# Fitting an antibody to a fungal acylphosphatase

An arginine stands in a loop of this target, an acylphosphatase from Pezizomycotina, with a glycine-rich loop, two helices and some strand residues making up the rest of the site. The binder is an antibody Fv.

Target sequence: MSNLKRIAFTVHGTVQGVGFRAFVQRKASHYGITGYVKNTSDGKVAGEAQGDPDSLKKLTADLNSGPRSAHVVKVETKELQPKEGERSFEA

Starting design: VH: EVKLVESGGGLVAPGGSLKLSCAASGFTFSDSEMSWVRQTPEKRLEWVAYITSDGDNTYYPDTVKGRFTISRDNAKNTLYLQMSSLKSEDTAIYYCIRIDDDSAYWGQGTTLTVSS VL: DVLMTQTPLSLPVSLGDQASISCRSSQTFLNSDGKNYVEWYLQKPGQSPKLLIYRTSNRVSGVPDRFSGSGSGTDFTLKISRVEAEDLGVYYCFQIYEMRYTFGGGTKLEIK

Folding the sequences together gives this model.
Amino acid sequence: MSNLKRIAFTVHGTVQGVGFRAFVQRKASHYGITGYVKNTSDGKVAGEAQGDPDSLKKLTADLNSGPRSAHVVKVETKELQPKEGERSFEA
Amino acid sequence: EVKLVESGGGLVAPGGSLKLSCAASGFTFSDSEMSWVRQTPEKRLEWVAYITSDGDNTYYPDTVKGRFTISRDNAKNTLYLQMSSLKSEDTAIYYCIRIDDDSAYWGQGTTLTVSS
Amino acid sequence: DVLMTQTPLSLPVSLGDQASISCRSSQTFLNSDGKNYVEWYLQKPGQSPKLLIYRTSNRVSGVPDRFSGSGSGTDFTLKISRVEAEDLGVYYCFQIYEMRYTFGGGTKLEIK
Repeated sequence: MSNLKRIAFTVHGTVQGVGFRAFVQRKASHYGITGYVKNTSDGKVAGEAQGDPDSLKKLTADLNSGPRSAHVVKVETKELQPKEGERSFEA
Repeated sequence: EVKLVESGGGLVAPGGSLKLSCAASGFTFSDSEMSWVRQTPEKRLEWVAYITSDGDNTYYPDTVKGRFTISRDNAKNTLYLQMSSLKSEDTAIYYCIRIDDDSAYWGQGTTLTVSS
Repeated sequence: DVLMTQTPLSLPVSLGDQASISCRSSQTFLNSDGKNYVEWYLQKPGQSPKLLIYRTSNRVSGVPDRFSGSGSGTDFTLKISRVEAEDLGVYYCFQIYEMRYTFGGGTKLEIK
């Protein structure tokens, strides 16, 4: 009866050098979501997010809009198995 | 409290050069993307440069590309704008800007006048 | 190049009136959420510009609720429901796209 869901996400577009990781960390922390976000070597932003389904829906909407300097073309997500004991969202 | 204080403006002849500085405090400068925007005597606002938080990437409009260089010193919490080959059209108040996700912070500006 | 066209250039009002300022972009820049975003700044005399509205309709903390932004596509509007003396100055619409900043030409809100 776990209410936790975990997703992997990949954000495509002009998304590095625009404050994206800090933006995601702040939104995730606000929603009580745990996980991480990183820049990839091929110019994307990727990570994993875990929380209740309604909070993940809010974070996904924020990933699609992005911070003000970004241009988000596409967000891909994949469901993952939840992890135990994760307490923070790392950037 | 976020503070951005520009300096280095002045009167320069056409073809001349000048370097502006912006002293930053009240936030983690090395985590922030920074920009320069200028305001012409006609009150138009024009973007002139953008730099990533680590300083590795810079962006310019065509109007200043090749003449202006944005740079930063994260150890000194200072943003710079090196301007060369100055034209009368570059006369403006130059603002240092930090854009946050839900707000924006502008300095008080420093004035460049390019005149014969 | 994106052009941001504001109308009117000057907007004389009486205190307590509603004011409406328009901004049109020459093209759209849609994010994957399908939205094009515009921002609004106010520059009071002798001051730097101050952000009022971001992402078309979101008020910055501390901005009174008499300010509202709306619009979609290429057409955007800032409304002030009851103009106060502190609202006077020049309003700029503004768009960020891939680290590029584009400002409208400005609208001066002034007393009749």

No assay stands behind what follows: every structure and outcome is a computed prediction. Each trial mutates the best design so far, the incumbent, and is compared with it. Numbering runs sequentially along each chain. Antibody residues are labelled heavy or light, and unlabelled ones, such as that arginine, Arg68, are the target's.

## Trial 1: heavy tyrosine 59 to tryptophan, heavy aspartate 100 to glutamate

Heavy Tyr59 has no steady contact, while heavy Asp100 hydrogen-bonds to Arg68 through its backbone. As far as binding goes, the pair is predicted to be beneficial, and both carry forward. Heavy Glu100 keeps the bond, and heavy Trp59 adds one to the Gly17 backbone. The larger ring's reach may help, though neither mutation is tested alone.

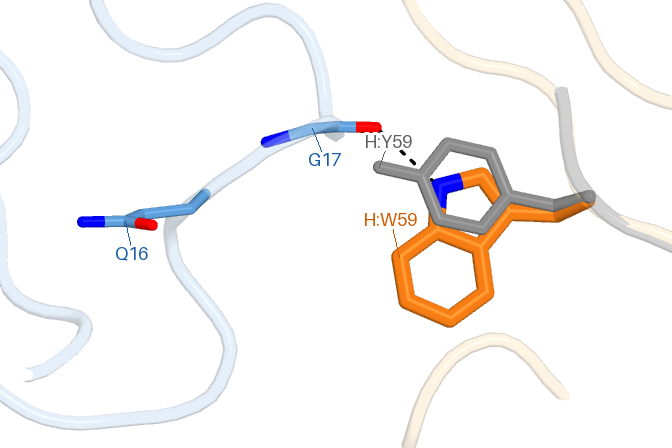
Heavy tyrosine 59 to tryptophan near Gln16 and Gly17, with the old binder overlaid on the new pose, the old side chain gray, the new orange and target residues blue. In every panel, a dashed line is a polar contact in that particular model; the text goes by what most predictions agree on, which may be fewer bonds.

## Trial 2: light serine 32 to glycine, light glutamate 98 to proline

Light Ser32 hydrogen-bonds to Asn64 and Val72 and rests against Val72 and Val73. Light Glu98 hydrogen-bonds to Thr14 and His71. The variant's predicted affinity decreases. Light Gly32 keeps only backbone bonds, and light Pro98 touches its neighbours without bonding. Either loss could be responsible.

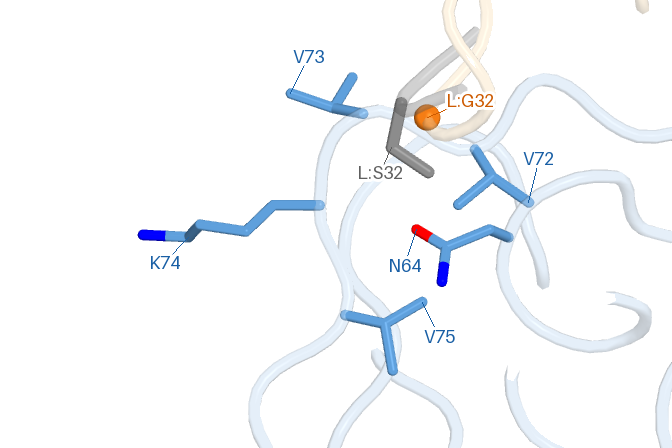
Light serine 32 to glycine beside Asn64, Val72 and Val73.

## Trial 3: light aspartate 33 to leucine, glutamate 39 to proline, arginine 55 to lysine

Light Asp33 grazes Asn64 and Ser65, light Glu39 forms a salt bridge with Arg68, and light Arg55 bonds to the Gly66 backbone. The predicted binding call is a large loss. No reliable pose emerges, but removing the arginine's acidic partner is a plausible cause.

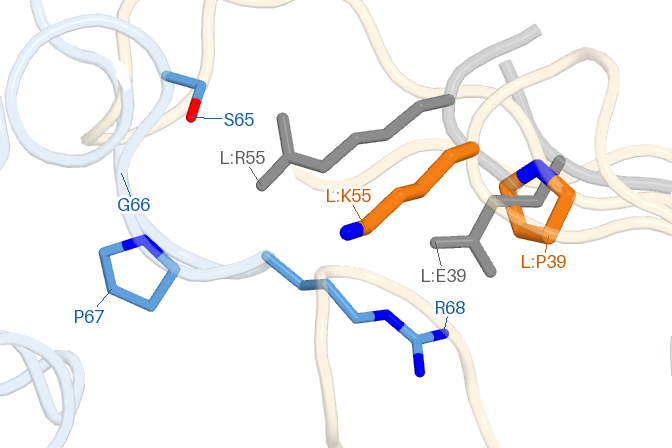
Light arginine 55 to lysine and glutamate 39 to proline, overlaid on the earlier pose near Gly66 and Arg68.

## Trial 4: heavy aspartate 101 to tyrosine, light serine 32 to methionine

Heavy Asp101 lies against Phe23 and pairs with Arg26, while light Ser32 sits by Asn64, Val72 and Val73. With these mutations, the modelled hold loosens sharply. The binder cannot be placed with confidence. Lost charge pairing, or crowding by methionine, might explain it.

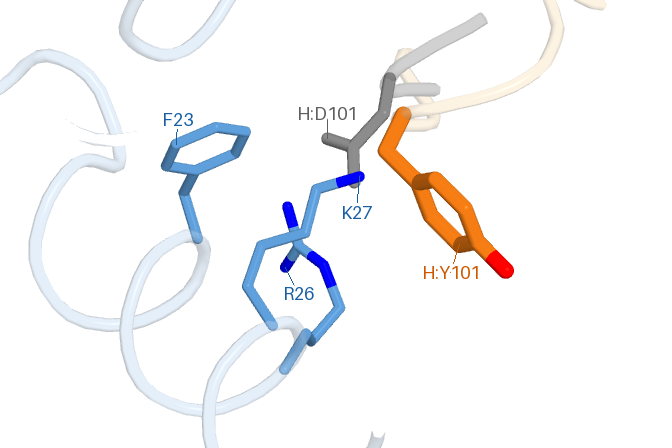
Heavy aspartate 101 to tyrosine, overlaid on the earlier pose near Phe23, Arg26 and Lys27.

## Trial 5: heavy isoleucine 99 to glutamate

Heavy Ile99, in CDR-H3, only brushes Arg68. For predicted binding, the mutation is beneficial, and it joins the incumbent. The glutamate forms a salt bridge with Arg68, while the backbone bonds to it from heavy Glu100 and heavy Ser103 disappear. Matching the arginine's positive charge apparently outweighs them.

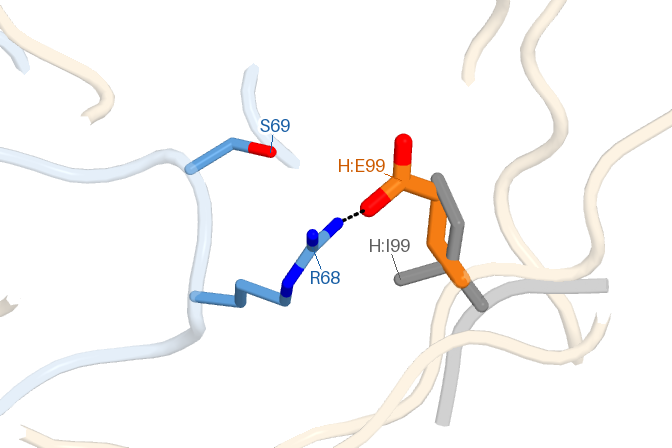
Heavy isoleucine 99 to glutamate beside Arg68 and Ser69.

## Trial 6: light glutamate 98 to alanine, methionine 99 to asparagine

Light Glu98 now just skims Thr14 and His71, and light Met99 leans on Val18 and Ser69. Computed affinity decreases. Light Ala98 touches Thr14, and light Asn99 makes a backbone bond with Ser69 but leaves Val18. That hydrophobic contact may be missed.

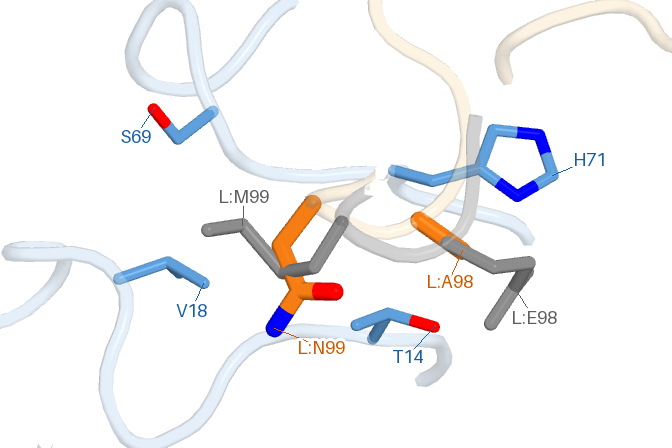
Light glutamate 98 to alanine and methionine 99 to asparagine among Thr14, Val18, Ser69 and His71.

## Trial 7: light serine 32 to alanine, glutamate 98 to histidine

Light Ser32 bonds to Asn64 and Val72, while light Glu98 hardly engages Thr14 and His71. The predicted call is a gain, and both mutations stay. Light Ala32 nestles against Asn64, Val72 and Val73, and its neighbours pick up bonds to the Asn64 backbone. Light His98 contacts and hydrogen-bonds to Thr14 and His71. A methyl beside valines and a polar ring beside polar residues could each contribute.

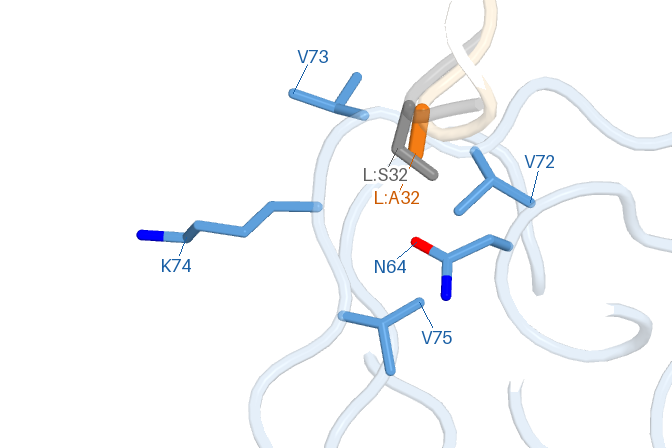
Light serine 32 to alanine beside Asn64, Val72 and Val73.

## Trial 8: heavy tyrosine 50 to phenylalanine, heavy threonine 52 to serine, light tyrosine 37 to tryptophan

Heavy Tyr50 contacts Val18 and Ser69 and bonds to the Val18 backbone. Heavy Thr52 rests on Gly17, and light Tyr37 grazes Ser65. The predicted hold loosens. Light Trp37 reaches Pro67 and Arg68, but heavy Phe50 loses the hydrogen bond and heavy Ser52 nearly leaves Gly17. Looser contact with the glycine-rich loop may be the cost.

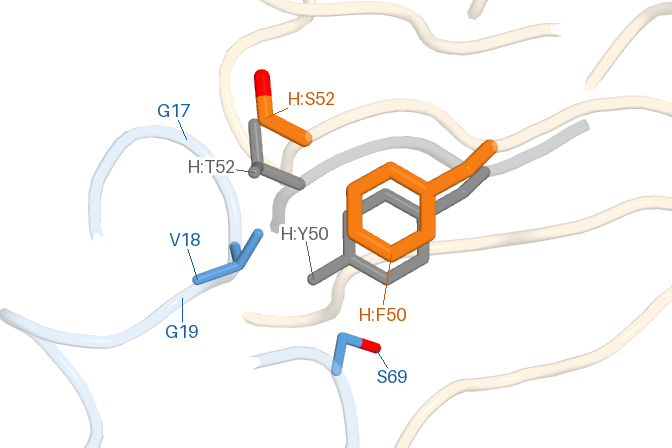
Heavy tyrosine 50 to phenylalanine and threonine 52 to serine near Gly17, Val18 and Ser69.

## Trial 9: light alanine 32 to serine, methionine 99 to leucine

Light Ala32 sits against Asn64, Val72 and Val73, and light Met99 against Val18 and Ser69. In the model, the pair is strongly detrimental to binding. Light Ser32 regains its Asn64 bonds as light Asp33 loses one, light Leu99 trades Ser69 for Thr14, and heavy Trp59 slips off Val18. These shifts hardly explain so large a drop.

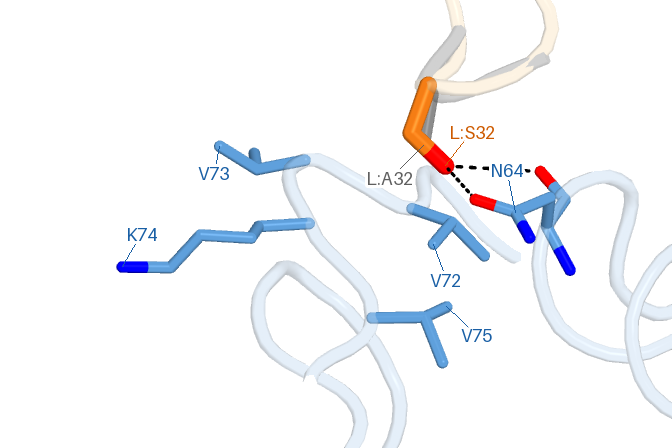
Light alanine 32 to serine beside Asn64, Val72 and Val73.

## Trial 10: light aspartate 33 to proline, phenylalanine 94 to tryptophan

Light Asp33 contacts Asn64 and Ser65, with a backbone bond to the former, and light Phe94 lies against Arg68. Predicted affinity decreases steeply, leaving no trustworthy pose. Proline cannot donate a backbone hydrogen bond and tryptophan needs more room, so either could be at fault.

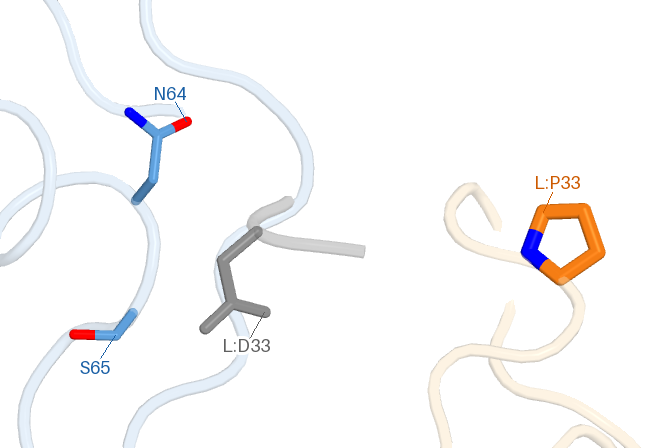
Light aspartate 33 to proline, overlaid on the earlier pose near Asn64 and Ser65.

## Trial 11: heavy tyrosine 50 to phenylalanine, light phenylalanine 29 to threonine, light tyrosine 37 to tryptophan

Heavy Tyr50 meets Val18 and Ser69, light Phe29 has no lasting contact, and light Tyr37 skims Ser65. The computed call is a gain, and all three enter the incumbent. Heavy Phe50 keeps both neighbours, light Trp37 covers Ser65 and Arg68, and light Thr29 brushes His71. Heavy Thr52 also reaches Val18, and heavy Asp101 pairs with Lys27. Trial 8 shared the two ring mutations, so the difference presumably lies in keeping heavy Thr52, adding light Thr29, or both.

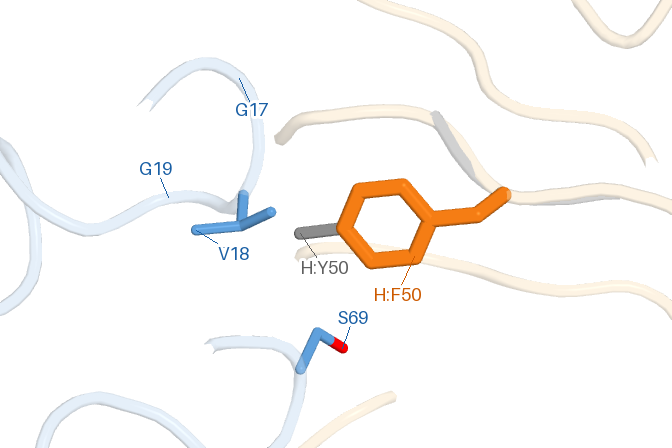
Heavy tyrosine 50 to phenylalanine near Gly17, Val18 and Ser69.

## Trial 12: heavy threonine 52 to asparagine, light phenylalanine 94 to glutamate

Heavy Thr52 rests on Gly17 and Val18, while light Phe94 is now at the fringe of Arg68. The expected hold loosens. Light Glu94 forms a salt bridge with Arg68, but heavy Asn52 only grazes Gly17, and heavy Asp101 loses Lys27. Another acid at the arginine is no guarantee, and threonine's methyl may matter at the loop.

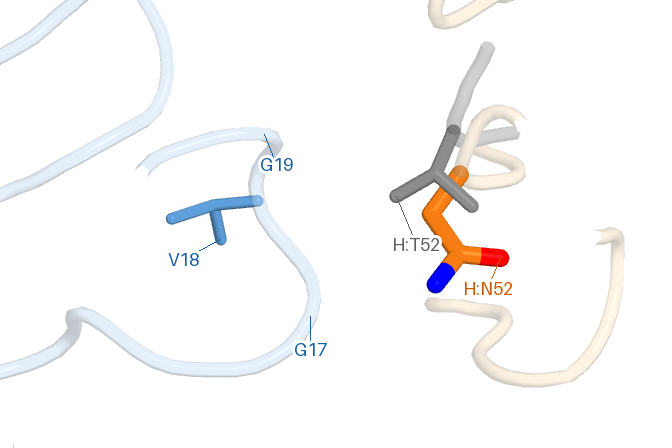
Heavy threonine 52 to asparagine beside Gly17, Val18 and Gly19.

## Trial 13: light phenylalanine 94 to tryptophan

Light Phe94 makes only glancing contact with Arg68. For predicted binding, this mutation is strongly detrimental. Tryptophan touches the arginine just as faintly, so the contacts give no explanation. It may also have been enough to sink trial 10.

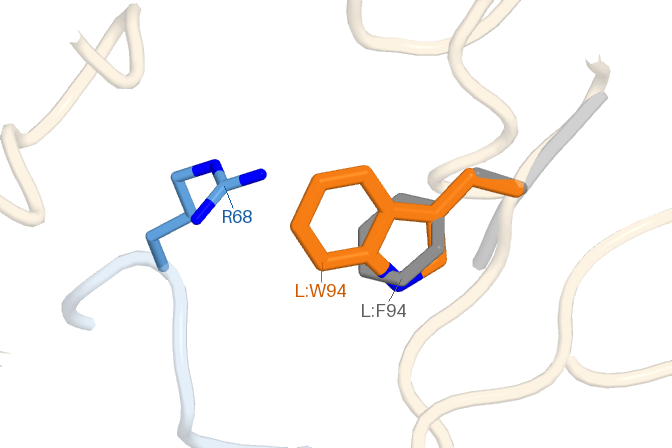
Light phenylalanine 94 to tryptophan near Arg68.

## Trial 14: light glutamate 39 to tyrosine, tyrosine 101 to tryptophan

Light Glu39 pairs with Arg68, and light Tyr101 hydrogen-bonds to Ser69. Modelled affinity decreases greatly, and the pose becomes uncertain. As in trial 3, the arginine loses an acid, though the missing tyrosine hydroxyl could also matter.

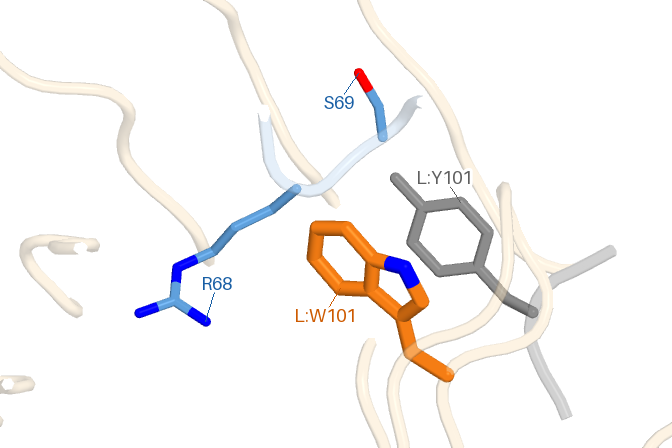
Light tyrosine 101 to tryptophan near Arg68 and Ser69.

## Trial 15: heavy glutamate 33 to aspartate, heavy serine 103 to glycine, light methionine 99 to histidine

Heavy Glu33 lies on Gly19, heavy Ser103 brushes Arg68, and light Met99 contacts Val18 and Ser69. The predicted call is essentially no change, so the incumbent stands. Heavy Asp33 skims the loop, light His99 shifts to Thr14, and heavy Gly103 gains a backbone bond to Arg68. Gains and losses may cancel.

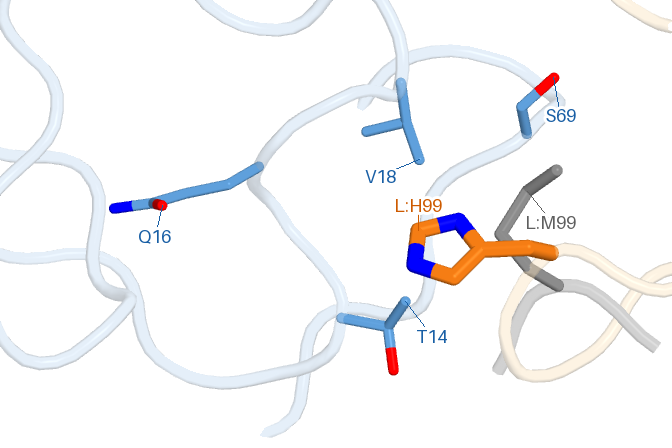
Light methionine 99 to histidine among Thr14, Val18 and Ser69.

## Trial 16: heavy glutamate 99 to phenylalanine, light alanine 32 to serine

Heavy Glu99 pairs with Arg68, and light Ala32 fits against Asn64, Val72 and Val73. The predicted hold loosens drastically, with no dependable pose. Removing the charge added in trial 5 probably hurts, but the serine may share the blame.

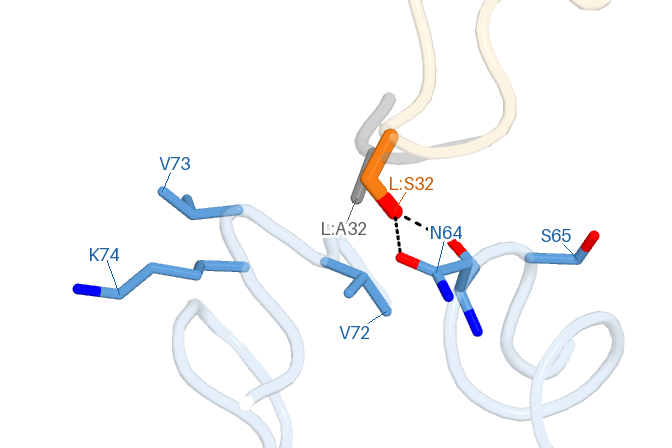
Light alanine 32 to serine near Asn64, Val72 and Val73.

## Trial 17: light threonine 29 to phenylalanine, alanine 32 to serine, histidine 98 to glutamate

Light Thr29 grazes His71, light Ala32 meets Asn64 and the valines, and light His98 contacts Thr14 and His71, bonding to Thr14. Restoring these starting residues is detrimental to predicted binding. Light Ser32 bonds to Asn64 again, but light Phe29 and light Glu98 both leave His71, which may account for some of the decline.

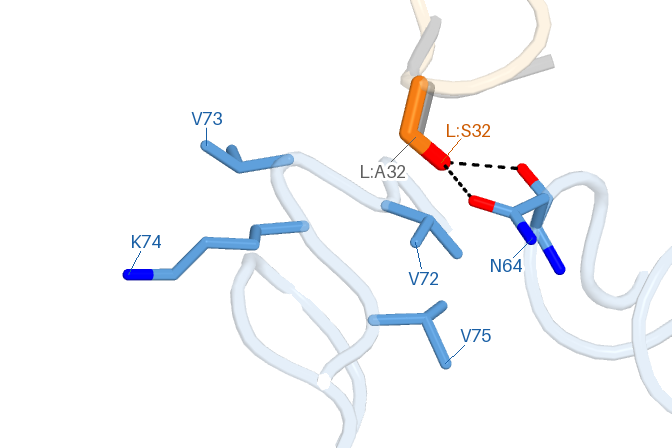
Light alanine 32 to serine beside Asn64, Val72 and Val73.

## What this target wants

The best design comes from trial 11. It combines the mutations of trials 1, 5, 7 and 11, and is predicted to bind far better than the start, with a confidently modelled interface.

Final design: VH: EVKLVESGGGLVAPGGSLKLSCAASGFTFSDSEMSWVRQTPEKRLEWVAFITSDGDNTWYPDTVKGRFTISRDNAKNTLYLQMSSLKSEDTAIYYCIREEDDSAYWGQGTTLTVSS VL: DVLMTQTPLSLPVSLGDQASISCRSSQTTLNADGKNWVEWYLQKPGQSPKLLIYRTSNRVSGVPDRFSGSGSGTDFTLKISRVEAEDLGVYYCFQIYHMRYTFGGGTKLEIK

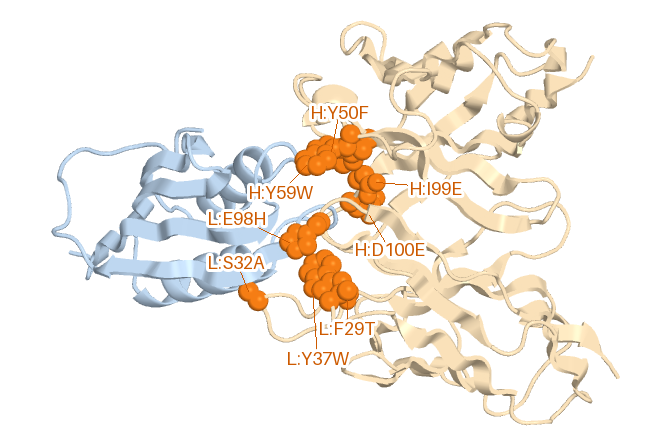
The final complex, with the target pale blue, the binder pale orange and side chains that differ from the start as orange spheres.

The predictions favor acids facing the target's positive charges: heavy Glu99 and light Glu39 at Arg68, and heavy Asp101 at Arg26 and Lys27. Only heavy Glu99 is shown to help on its own.

Around Gly17 and Val18, they favor close, largely nonpolar contact from heavy Phe50, heavy Thr52, heavy Trp59 and light Met99, although the methionine is replaced without net cost in one combination. Elsewhere they lean toward a small light Ala32 against Val72 and Val73, light Asp33 at Asn64, light Trp37 over Ser65 and Arg68, and a polar ring, light His98, at Thr14 and His71.

The clearest thing to avoid is tryptophan at light 94. On evidence from combined mutations, the predictions also disfavor removing those three acids, replacing heavy Thr52 with serine or asparagine, and putting proline at light 33. Extra bonds alone do not make a better design: light Ser32 and light Glu94 each add polar contacts in variants predicted to bind less well.